Mutations in a nanobody designed against UPF0235 protein EA379_00945

The target is UPF0235 protein EA379_00945 from Planctomycetota.

Target sequence: MTTIIEPQPDGAILLRVKAVPGARRDAIAGPLGDRLKVRVSAPPEGGRANAAICAMVAAALGVRQRDVEVVSGRSAPEKSLRVRGAPADAAARLGV

Starting nanobody, numbered sequentially along the chain: EVQLVESGGGLVQPGGSLRLSCAASGSISGVIKMAWYRQAPGKGRELVAGILSSGATFYADSVKGRFTISRDNAKNTLYLQMNSLRPEDTAVYYCAFGKVDPETKEAKEYWGQGTLVTVSS

This is the structural model for those sequences.
């Protein structure tokens, strides 16, 4: 549980995700091991998937989309996101 | 565009119950989160409960065991069942949907105008 969301020294959080391709619609699917599973219709290796994932996380957490960025795994299904301004209850809002 | 209308608020005695409804109209495609927030006089707006599109629910600690969030997807309606109400639950309750536009991938948040809940003898 704590490995999905990791506090950062600058007050942000690091959010580990797994992008699963082929979905008819984009969705946050819940925990999968040490990652938050997200379903995307776009290929997980492409920039469209990264944008969709950041938008979904921003919508779930109530932060601005520009405050969610992919910091590793931009071309891989396993990605890490940095979220600035995340609420204290971010884990609960993500279902983790 | 989504329009949200809350209803079900009112005056209730401590220990009583209310059920809030939030009717959504317009396009709900791309909704990620549906949630209830509340704002008491002199305080900031706080999360009460929410549902992700996956069905996962979450609650503020102050309402766990007393409030239940649910949805009826056929009616595009979000509910909040509030039991064992206390004076500190007095607030304006707001429904909010977090949505992602399918084309632009822009995240947006839509809010209702609120419904007042007063818990007082």
């Amino acid at each position: 549980m704590t490995t999905i969301i990791e506090p950062q020294p600058d007050g942000a959080i690091l959010l580990r995700v797994k992008a699963v391709p082929g979905a008819r619609r984009d969705a946050i699917a819940g925990p999968l091991g040490d990652r938050l599973k997200v379903r995307v219709s776009a290929p997980p290796e492409g920039g469209r998937a990264n944008a969709a994932i950041c938008a979904m996380v921003a919508a779930a957490l109530g932060v601005r989309q520009r405050d969610v960025e992919v910091v590793s795994g931009r071309s891989a299904p396993e990605k890490s996101l940095r979220v600035r301004g995340a609420p204290a209850d971010a884990a609960a809002r993500l279902g983790v | 565009e989504v329009q949200l209308v809350e209803s079900g608020g009112g005056l209730v005695q401590p220990g009583g119950s209310l059920r809030l409804s939030c009717a959504a109209s317009g396009s709900i495609s791309g909704v990620i989160k549906m949630a209830w927030y509340r704002q008491a006089p002199g305080k900031g707006r706080e999360l009460v409960a929410g549902i992700l599109s996956s069905g996962a629910t979450f609650y503020a600690d102050s309402v766990k065991g007393r409030f239940t969030i649910s949805r009826d997807n056929a009616k595009n309606t979000l509910y909040l069942q509030m039991n064992s109400l206390r004076p500190e639950d007095t607030a304006v309750y707001y429904c909010a949907f977090g949505k992602v536009d399918p084309e632009t991938k822009e995240a947006k948040e839509y809010w209702g105008q609120g419904t007042l809940v007063t818990v007082s003898s």

All structures and effects described here are computed predictions, and none rests on a binding measurement.

The first design carries L52T in CDR2, which is predicted to hurt binding severely. In the parent sequence, the binder's Leu52 rests against the target's Leu94, whereas the variant cannot be placed on the target with confidence. Threonine is shorter, polar and branched close to the backbone, so it probably cannot maintain this hydrophobic contact. Leucine is retained.

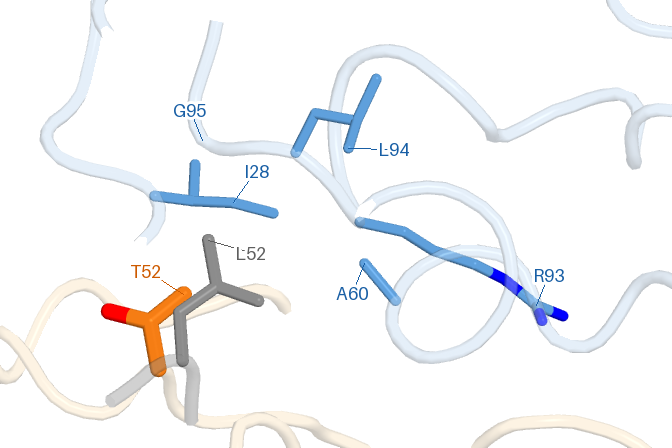
L52T overlaid on the parent pose near target Ile28, Arg93 and Leu94, with the old side chain gray, the new one orange and target residues blue. Throughout, dashed lines are the polar contacts of just the one model drawn; the description keeps to bonds found in a majority of the models.

Compared with the parent sequence, the G98V design is predicted to bind much more weakly. Gly98 in CDR3 only grazes Ala59 of a target helix, and with valine no reliable complex emerges. The site may lack room for a branched side chain, or the loop may need the backbone freedom of glycine. The mutation is dropped.

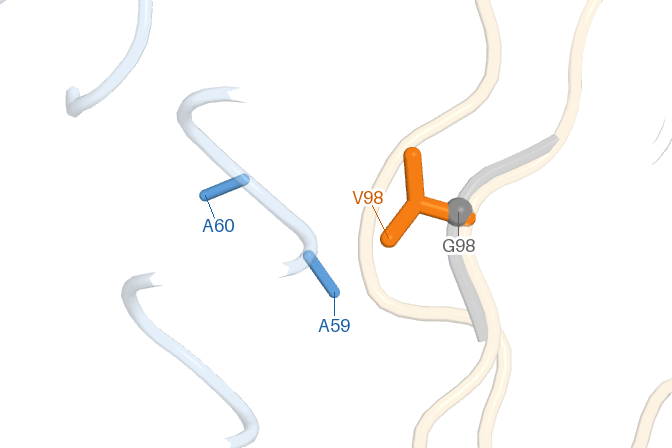
G98V overlaid on the parent pose beside target Ala59 and Ala60.

Once E106K is introduced in CDR3, the modelled interaction stays about the same. Glutamate and lysine alike make only marginal contact with the target's Gln65. Tolerance of a charge reversal suggests that this side chain contributes little to the interface, and Glu106 stays.

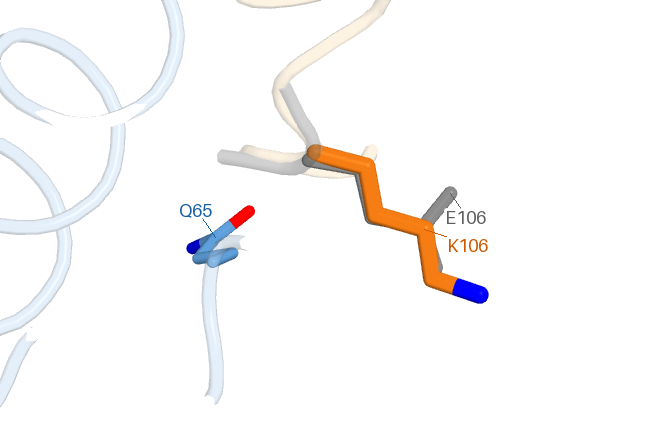
E106K beside target Gln65.

The effect of A107M in CDR3 is a large weakening of the predicted interaction. The binder's Ala107 lies against Ala55 and Ala59 of a target helix and forms a backbone hydrogen bond to the target's Gln65. Methionine leaves the binding mode uncertain, probably because a long side chain does not fit where the two surfaces meet so closely. Alanine is kept.

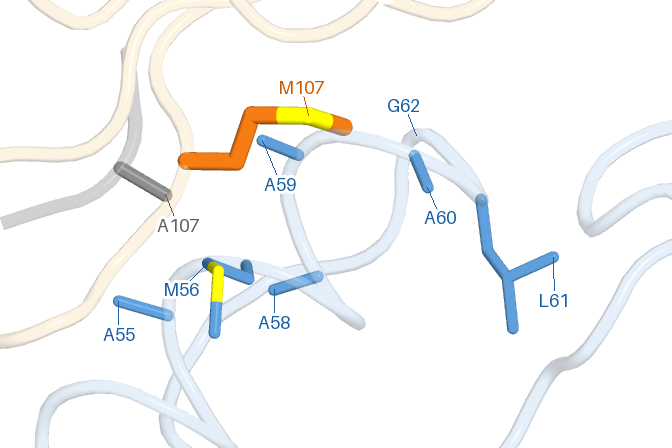
A107M overlaid on the parent pose near target Ala55, Ala58 and Ala59.

Predicted binding with V100P worsens sharply. Val100 in CDR3 covers the target's Ala55 and Met56 on the same helix, and the proline variant has no dependable bound structure. Proline restricts the backbone and removes its amide hydrogen, which may distort the loop as well as disturb the nonpolar contact. The parent sequence is unchanged.

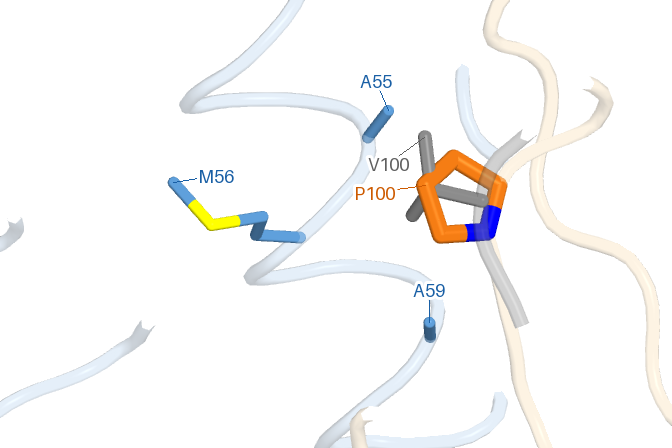
V100P overlaid on the parent pose near target Ala55, Met56 and Ala59.

The next design carries K105L in CDR3, which is predicted to help binding. Lys105 forms a salt bridge with the target's Asp26. Leucine gives this up and lies against the target's Arg48, Ala51 and Ala52, keeping the backbone hydrogen bond to Gln65. The binder's Pro102 and Glu103 also gain backbone hydrogen bonds to Arg48. Removing a positive charge may let the loop settle near that arginine, so the benefit need not come from leucine's own contacts. This design becomes the parent sequence.

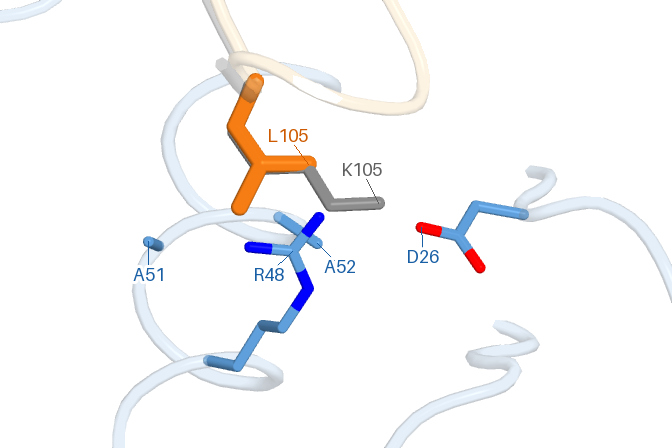
K105L with target Asp26, Arg48, Ala51 and Ala52.

Against the new parent sequence, the K99G design is predicted to bind more weakly. Position 99 in CDR3 only brushes the target's Ala59 with either residue, but contacts disappear elsewhere: binder Ile32 with target Ala59, binder Leu105 with target Ala52, and the hydrogen bond from binder Glu103 to target Arg48. Glycine may loosen a loop that positions other residues. Lys99 is retained.

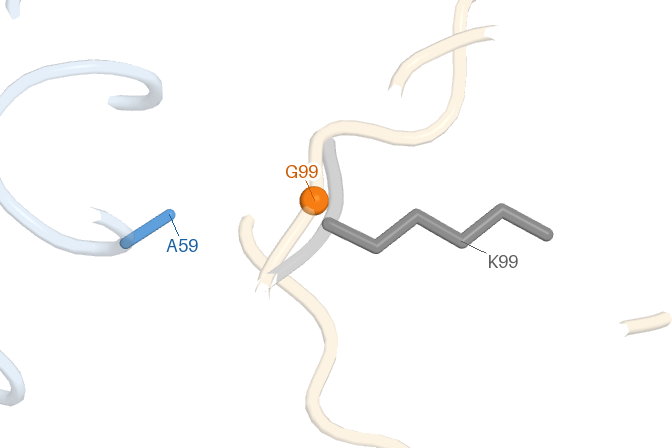
K99G beside target Ala59.

Once S53N is introduced in CDR2, the modelled interaction strengthens. Ser53 scarcely reaches Ala27, which lies in a target strand. Asparagine rests against Ala27 and hydrogen bonds to the backbone of the target's Asp26, while the binder's Ala107 gains contact with target Gln65. The longer amide side chain appears to reach a backbone partner that serine cannot. S53N joins K105L in the parent sequence.

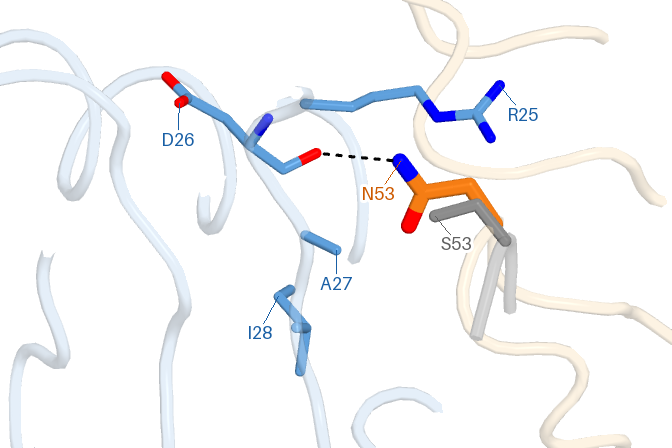
S53N with target Arg25, Asp26, Ala27 and Ile28.

The effect of G98A is to weaken the predicted interaction. The added methyl group makes fuller contact with the target's Ala59, yet the binder's Ala107 loses its packing against target Ala55 and Gln65. Together with the larger penalty for valine, this suggests that even a small side chain here disturbs the seating of CDR3 on the helix. Glycine stays.

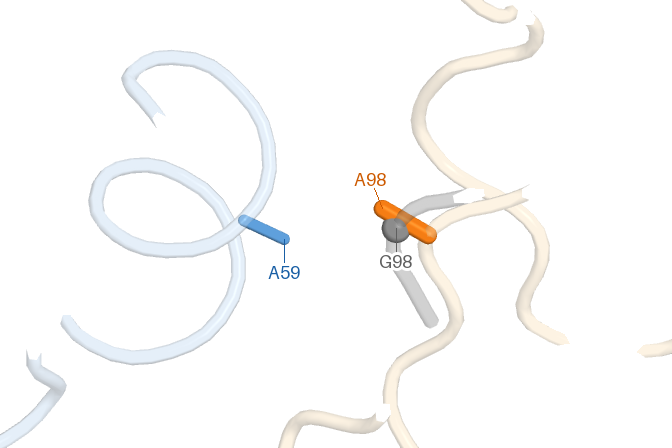
G98A beside target Ala59.

Predicted binding with P102D in CDR3 worsens greatly. The backbone of Pro102 hydrogen bonds to the target's Arg48, whereas aspartate hardly contacts that residue and forms no salt bridge despite its opposite charge. The binder's Ala107 also loses its packing on target Gln65. Proline's rigidity probably helps to hold the loop in shape, and it is kept.

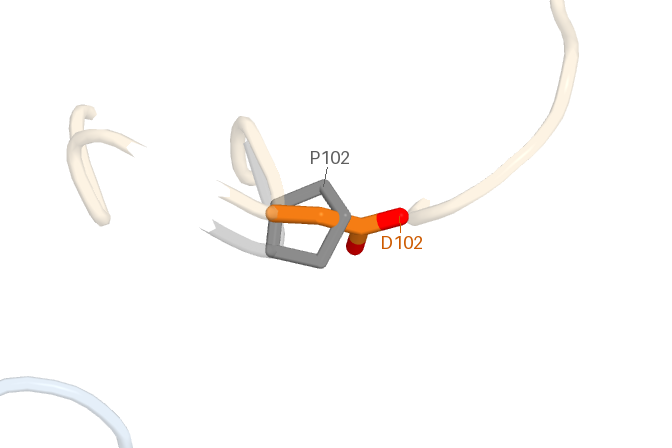
P102D, with no target residue close enough to be drawn.

The next design carries E106I, which leaves predicted binding essentially unchanged. Isoleucine, like glutamate, only skims the target's Gln65, and the neighbouring binder residue Ala107 loses its contact with that glutamine at no evident cost. Acidic, basic and hydrophobic residues all fare alike at position 106, consistent with a side chain on the margin of the interface. The parent sequence keeps Glu106.

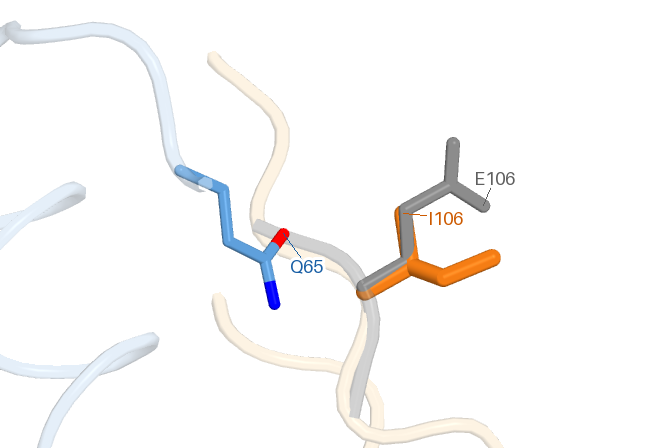
E106I beside target Gln65.

Compared with the parent sequence, the A56Y design is predicted to bind more tightly. Ala56 in CDR2 has no persistent contact with the target. Tyrosine lies across the target's Gly30, Pro31 and Gly95 and hydrogen bonds to the backbone of Gly95. Glycine and proline offer an exposed surface on which a flat ring can rest, which probably explains the gain. The surrounding interface also adjusts: the binder's Ile32 gains contact with target Ile28, and its Lys33 gains hydrogen bonds to the backbone of target Ala60 and Arg93. In exchange, the binder's Leu47, Leu52 and Phe58 lose contact with target Arg93, Leu94 and Ala92, respectively. A56Y is added to the parent sequence.

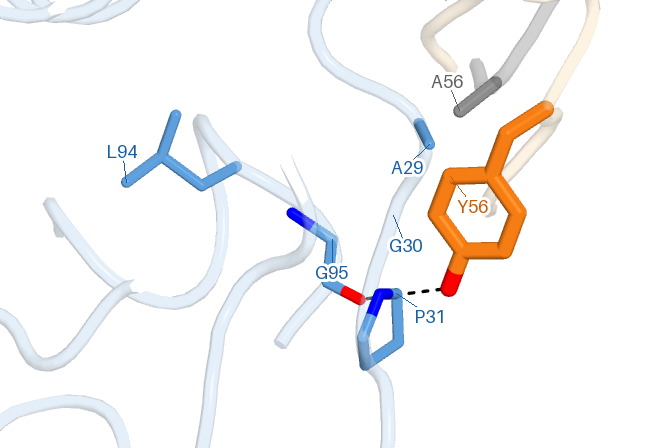
A56Y with target Gly30, Pro31, Leu94 and Gly95.

Once F58V is introduced in CDR2, the modelled interaction weakens. Phe58 spans Arg93, Leu94 and Gly95 near the target's C terminus, while valine reaches only Gly95. The binder's Lys33 loses its hydrogen bond to the backbone of target Arg93 and sits near that residue's like charge, and the binder's Ser54 loses its bond to the backbone of target Ala29. New contacts from framework Leu47 to target Asp89 and Arg93 do not compensate. Valine appears too small to cover this patch, and phenylalanine stays.

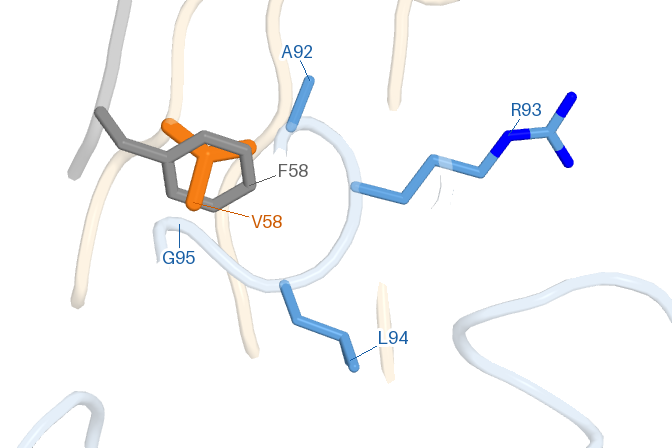
F58V with target Ala92, Arg93, Leu94 and Gly95.

The effect of S54V in CDR2 on the predicted interaction is negligible. Ser54 hydrogen bonds to the backbone of Ile28 and Ala29 in the target strand, whereas valine keeps only the packing against Ala29. The binder's Asn53 also loses its contacts with target Asp26, Ala27 and Ile28. Meanwhile, the binder's Leu52 gains contact with target Ala29, and its Leu47 with target Asp89 and Arg93. These gains may offset the lost hydrogen bonds, but the mutation offers no advantage and is not carried forward.

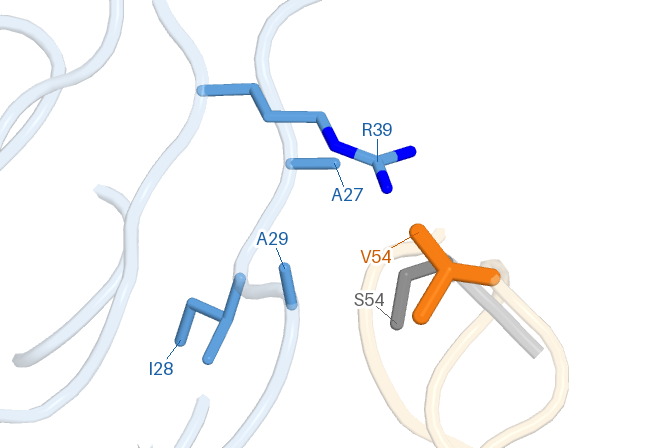
S54V with target Ala27, Ile28, Ala29 and Arg39.

Predicted binding with A107W worsens drastically. In the current parent sequence, Ala107 sits against the target's Ala58 and Ala59, and the tryptophan variant yields no trustworthy complex. As with methionine, the likely cause is excess bulk against a helix face that leaves room for little more than a methyl group. Alanine is retained.

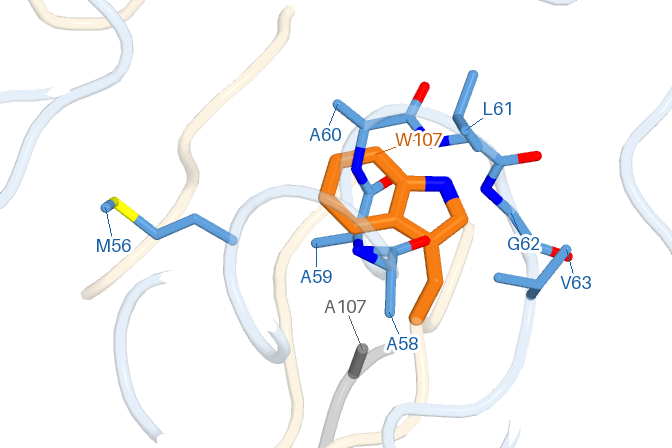
A107W overlaid on the parent pose near target Ala58, Ala59 and Gly62.

The next design carries Y56H, which makes little difference to predicted binding. Histidine preserves the packing against the target's Gly30 and Pro31 but loses both the contact and the hydrogen bond with Gly95. The advantage over alanine therefore seems to come mainly from a ring lying on Gly30 and Pro31, with the bond to Gly95 being dispensable. Tyr56 remains in the parent sequence.

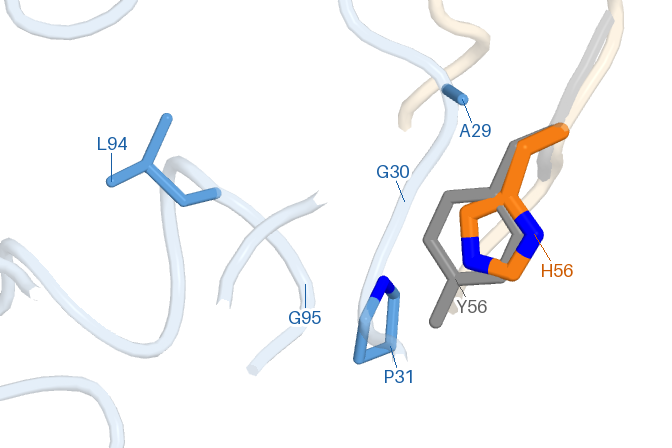
Y56H with target Gly30, Pro31 and Gly95.

Against the parent sequence, the V100D design is predicted to bind far more weakly. Val100 rests on the target's Ala55, whereas aspartate finds no lasting contact and the binder shifts on the target. The binder's Lys33 and framework Tyr37 lose their interactions with target Arg93, and its Ser54 loses the hydrogen bond to target Ala29. Burying a carboxylate against a nonpolar helix face is costly, which may drive the displacement. With proline also poorly tolerated, this site appears to need a nonpolar side chain on an undistorted backbone, and valine is kept.

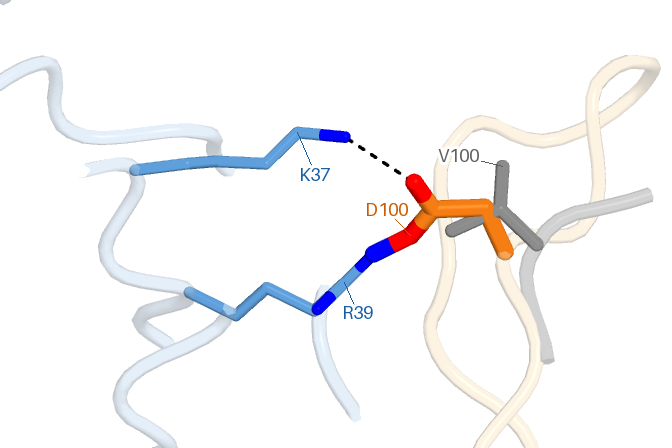
V100D with the parent binder overlaid on the new pose, near target Lys37 and Arg39.

Once L105G is introduced, the modelled interaction remains much as before. Leu105 now packs against the target's Ala51, while glycine makes only fleeting contact with target Ala55 and Gln65. Because the side chain can be removed without a clear penalty, the earlier gain from K105L may owe more to the removal of lysine than to hydrophobic packing. The parent sequence keeps leucine.

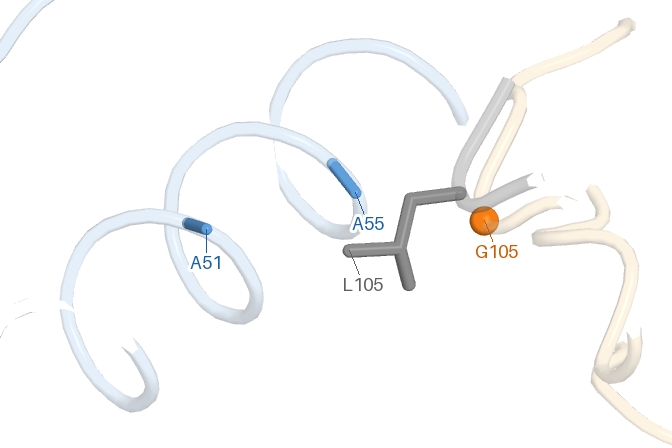
L105G with target Ala51 and Ala55.

The effect of F58R is a large weakening of the predicted interaction. Arginine hydrogen bonds to the backbone of the target's Val96 but gives up the packing on Arg93, Leu94 and Gly95. As with F58V, the binder's Lys33 loses its bond to target Arg93 and lies near that like charge, and its Ser54 loses the bond to target Ala29. The binder's Glu109 trades contact with target Gly62 for a salt bridge with Arg93, which does not rescue the design. Both substitutions point to a need for a broad nonpolar side chain, and an extra positive charge near Arg93 may account for the greater penalty here. Phe58 is retained.

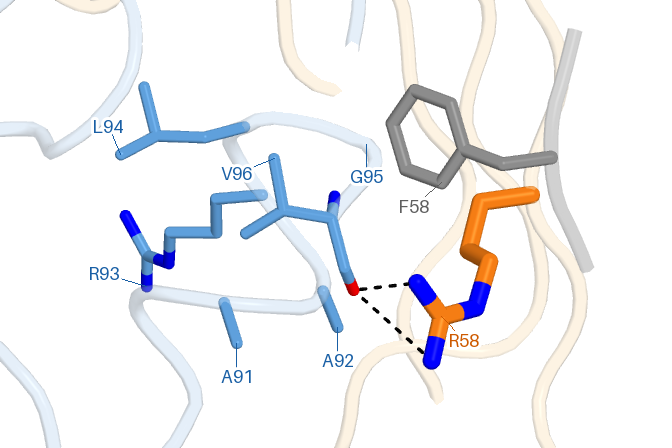
F58R with target Arg93, Leu94, Gly95 and Val96.

The best design overall is S53N+A56Y+K105L. It is predicted to bind far better than the starting nanobody, and its interface is modelled with confidence.

Final sequence: EVQLVESGGGLVQPGGSLRLSCAASGSISGVIKMAWYRQAPGKGRELVAGILNSGYTFYADSVKGRFTISRDNAKNTLYLQMNSLRPEDTAVYYCAFGKVDPETLEAKEYWGQGTLVTVSS

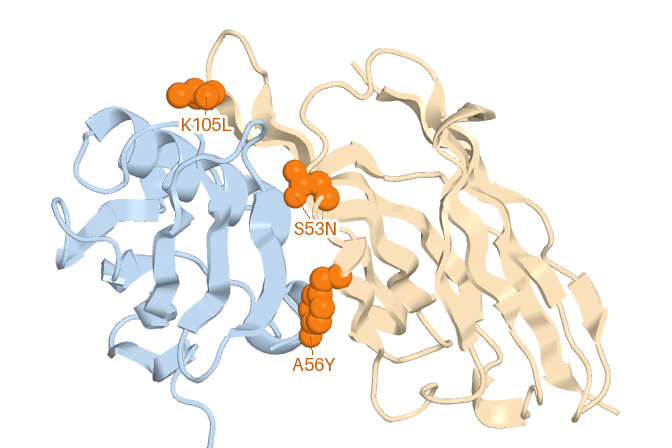
The final complex, with the target pale blue, the binder pale orange and the side chains that differ from the start shown as orange spheres.

Against the target helix that carries Ala55, Ala58 and Ala59, the predictions favor a close fit by small or compact nonpolar CDR3 residues: glycine at binder position 98, valine at 100 and alanine at 107. They disfavor added bulk at 98 or 107 and proline or aspartate at 100. Lys99 and Pro102 are best preserved, probably because they support the loop's shape. Position 105 does better uncharged than as lysine, and position 106 accepts varied chemistry. In CDR1, Ile32 lies against target Ile28, Met56 and Ala59, and Lys33 bonds to the backbone of target Ala60 and Arg93, although neither binder residue is varied here.

Along the target's strand and C-terminal region, the predictions favor leucine at binder position 52, asparagine at 53 to reach the backbone around target Asp26, an aromatic ring at 56 over target Gly30 and Pro31, and phenylalanine at 58 across target Arg93 to Gly95. Position 54 accepts serine or valine. Threonine at 52 and valine or arginine at 58 are best avoided, and a new salt bridge or hydrogen bond should not be expected to make up for the loss of that aromatic packing.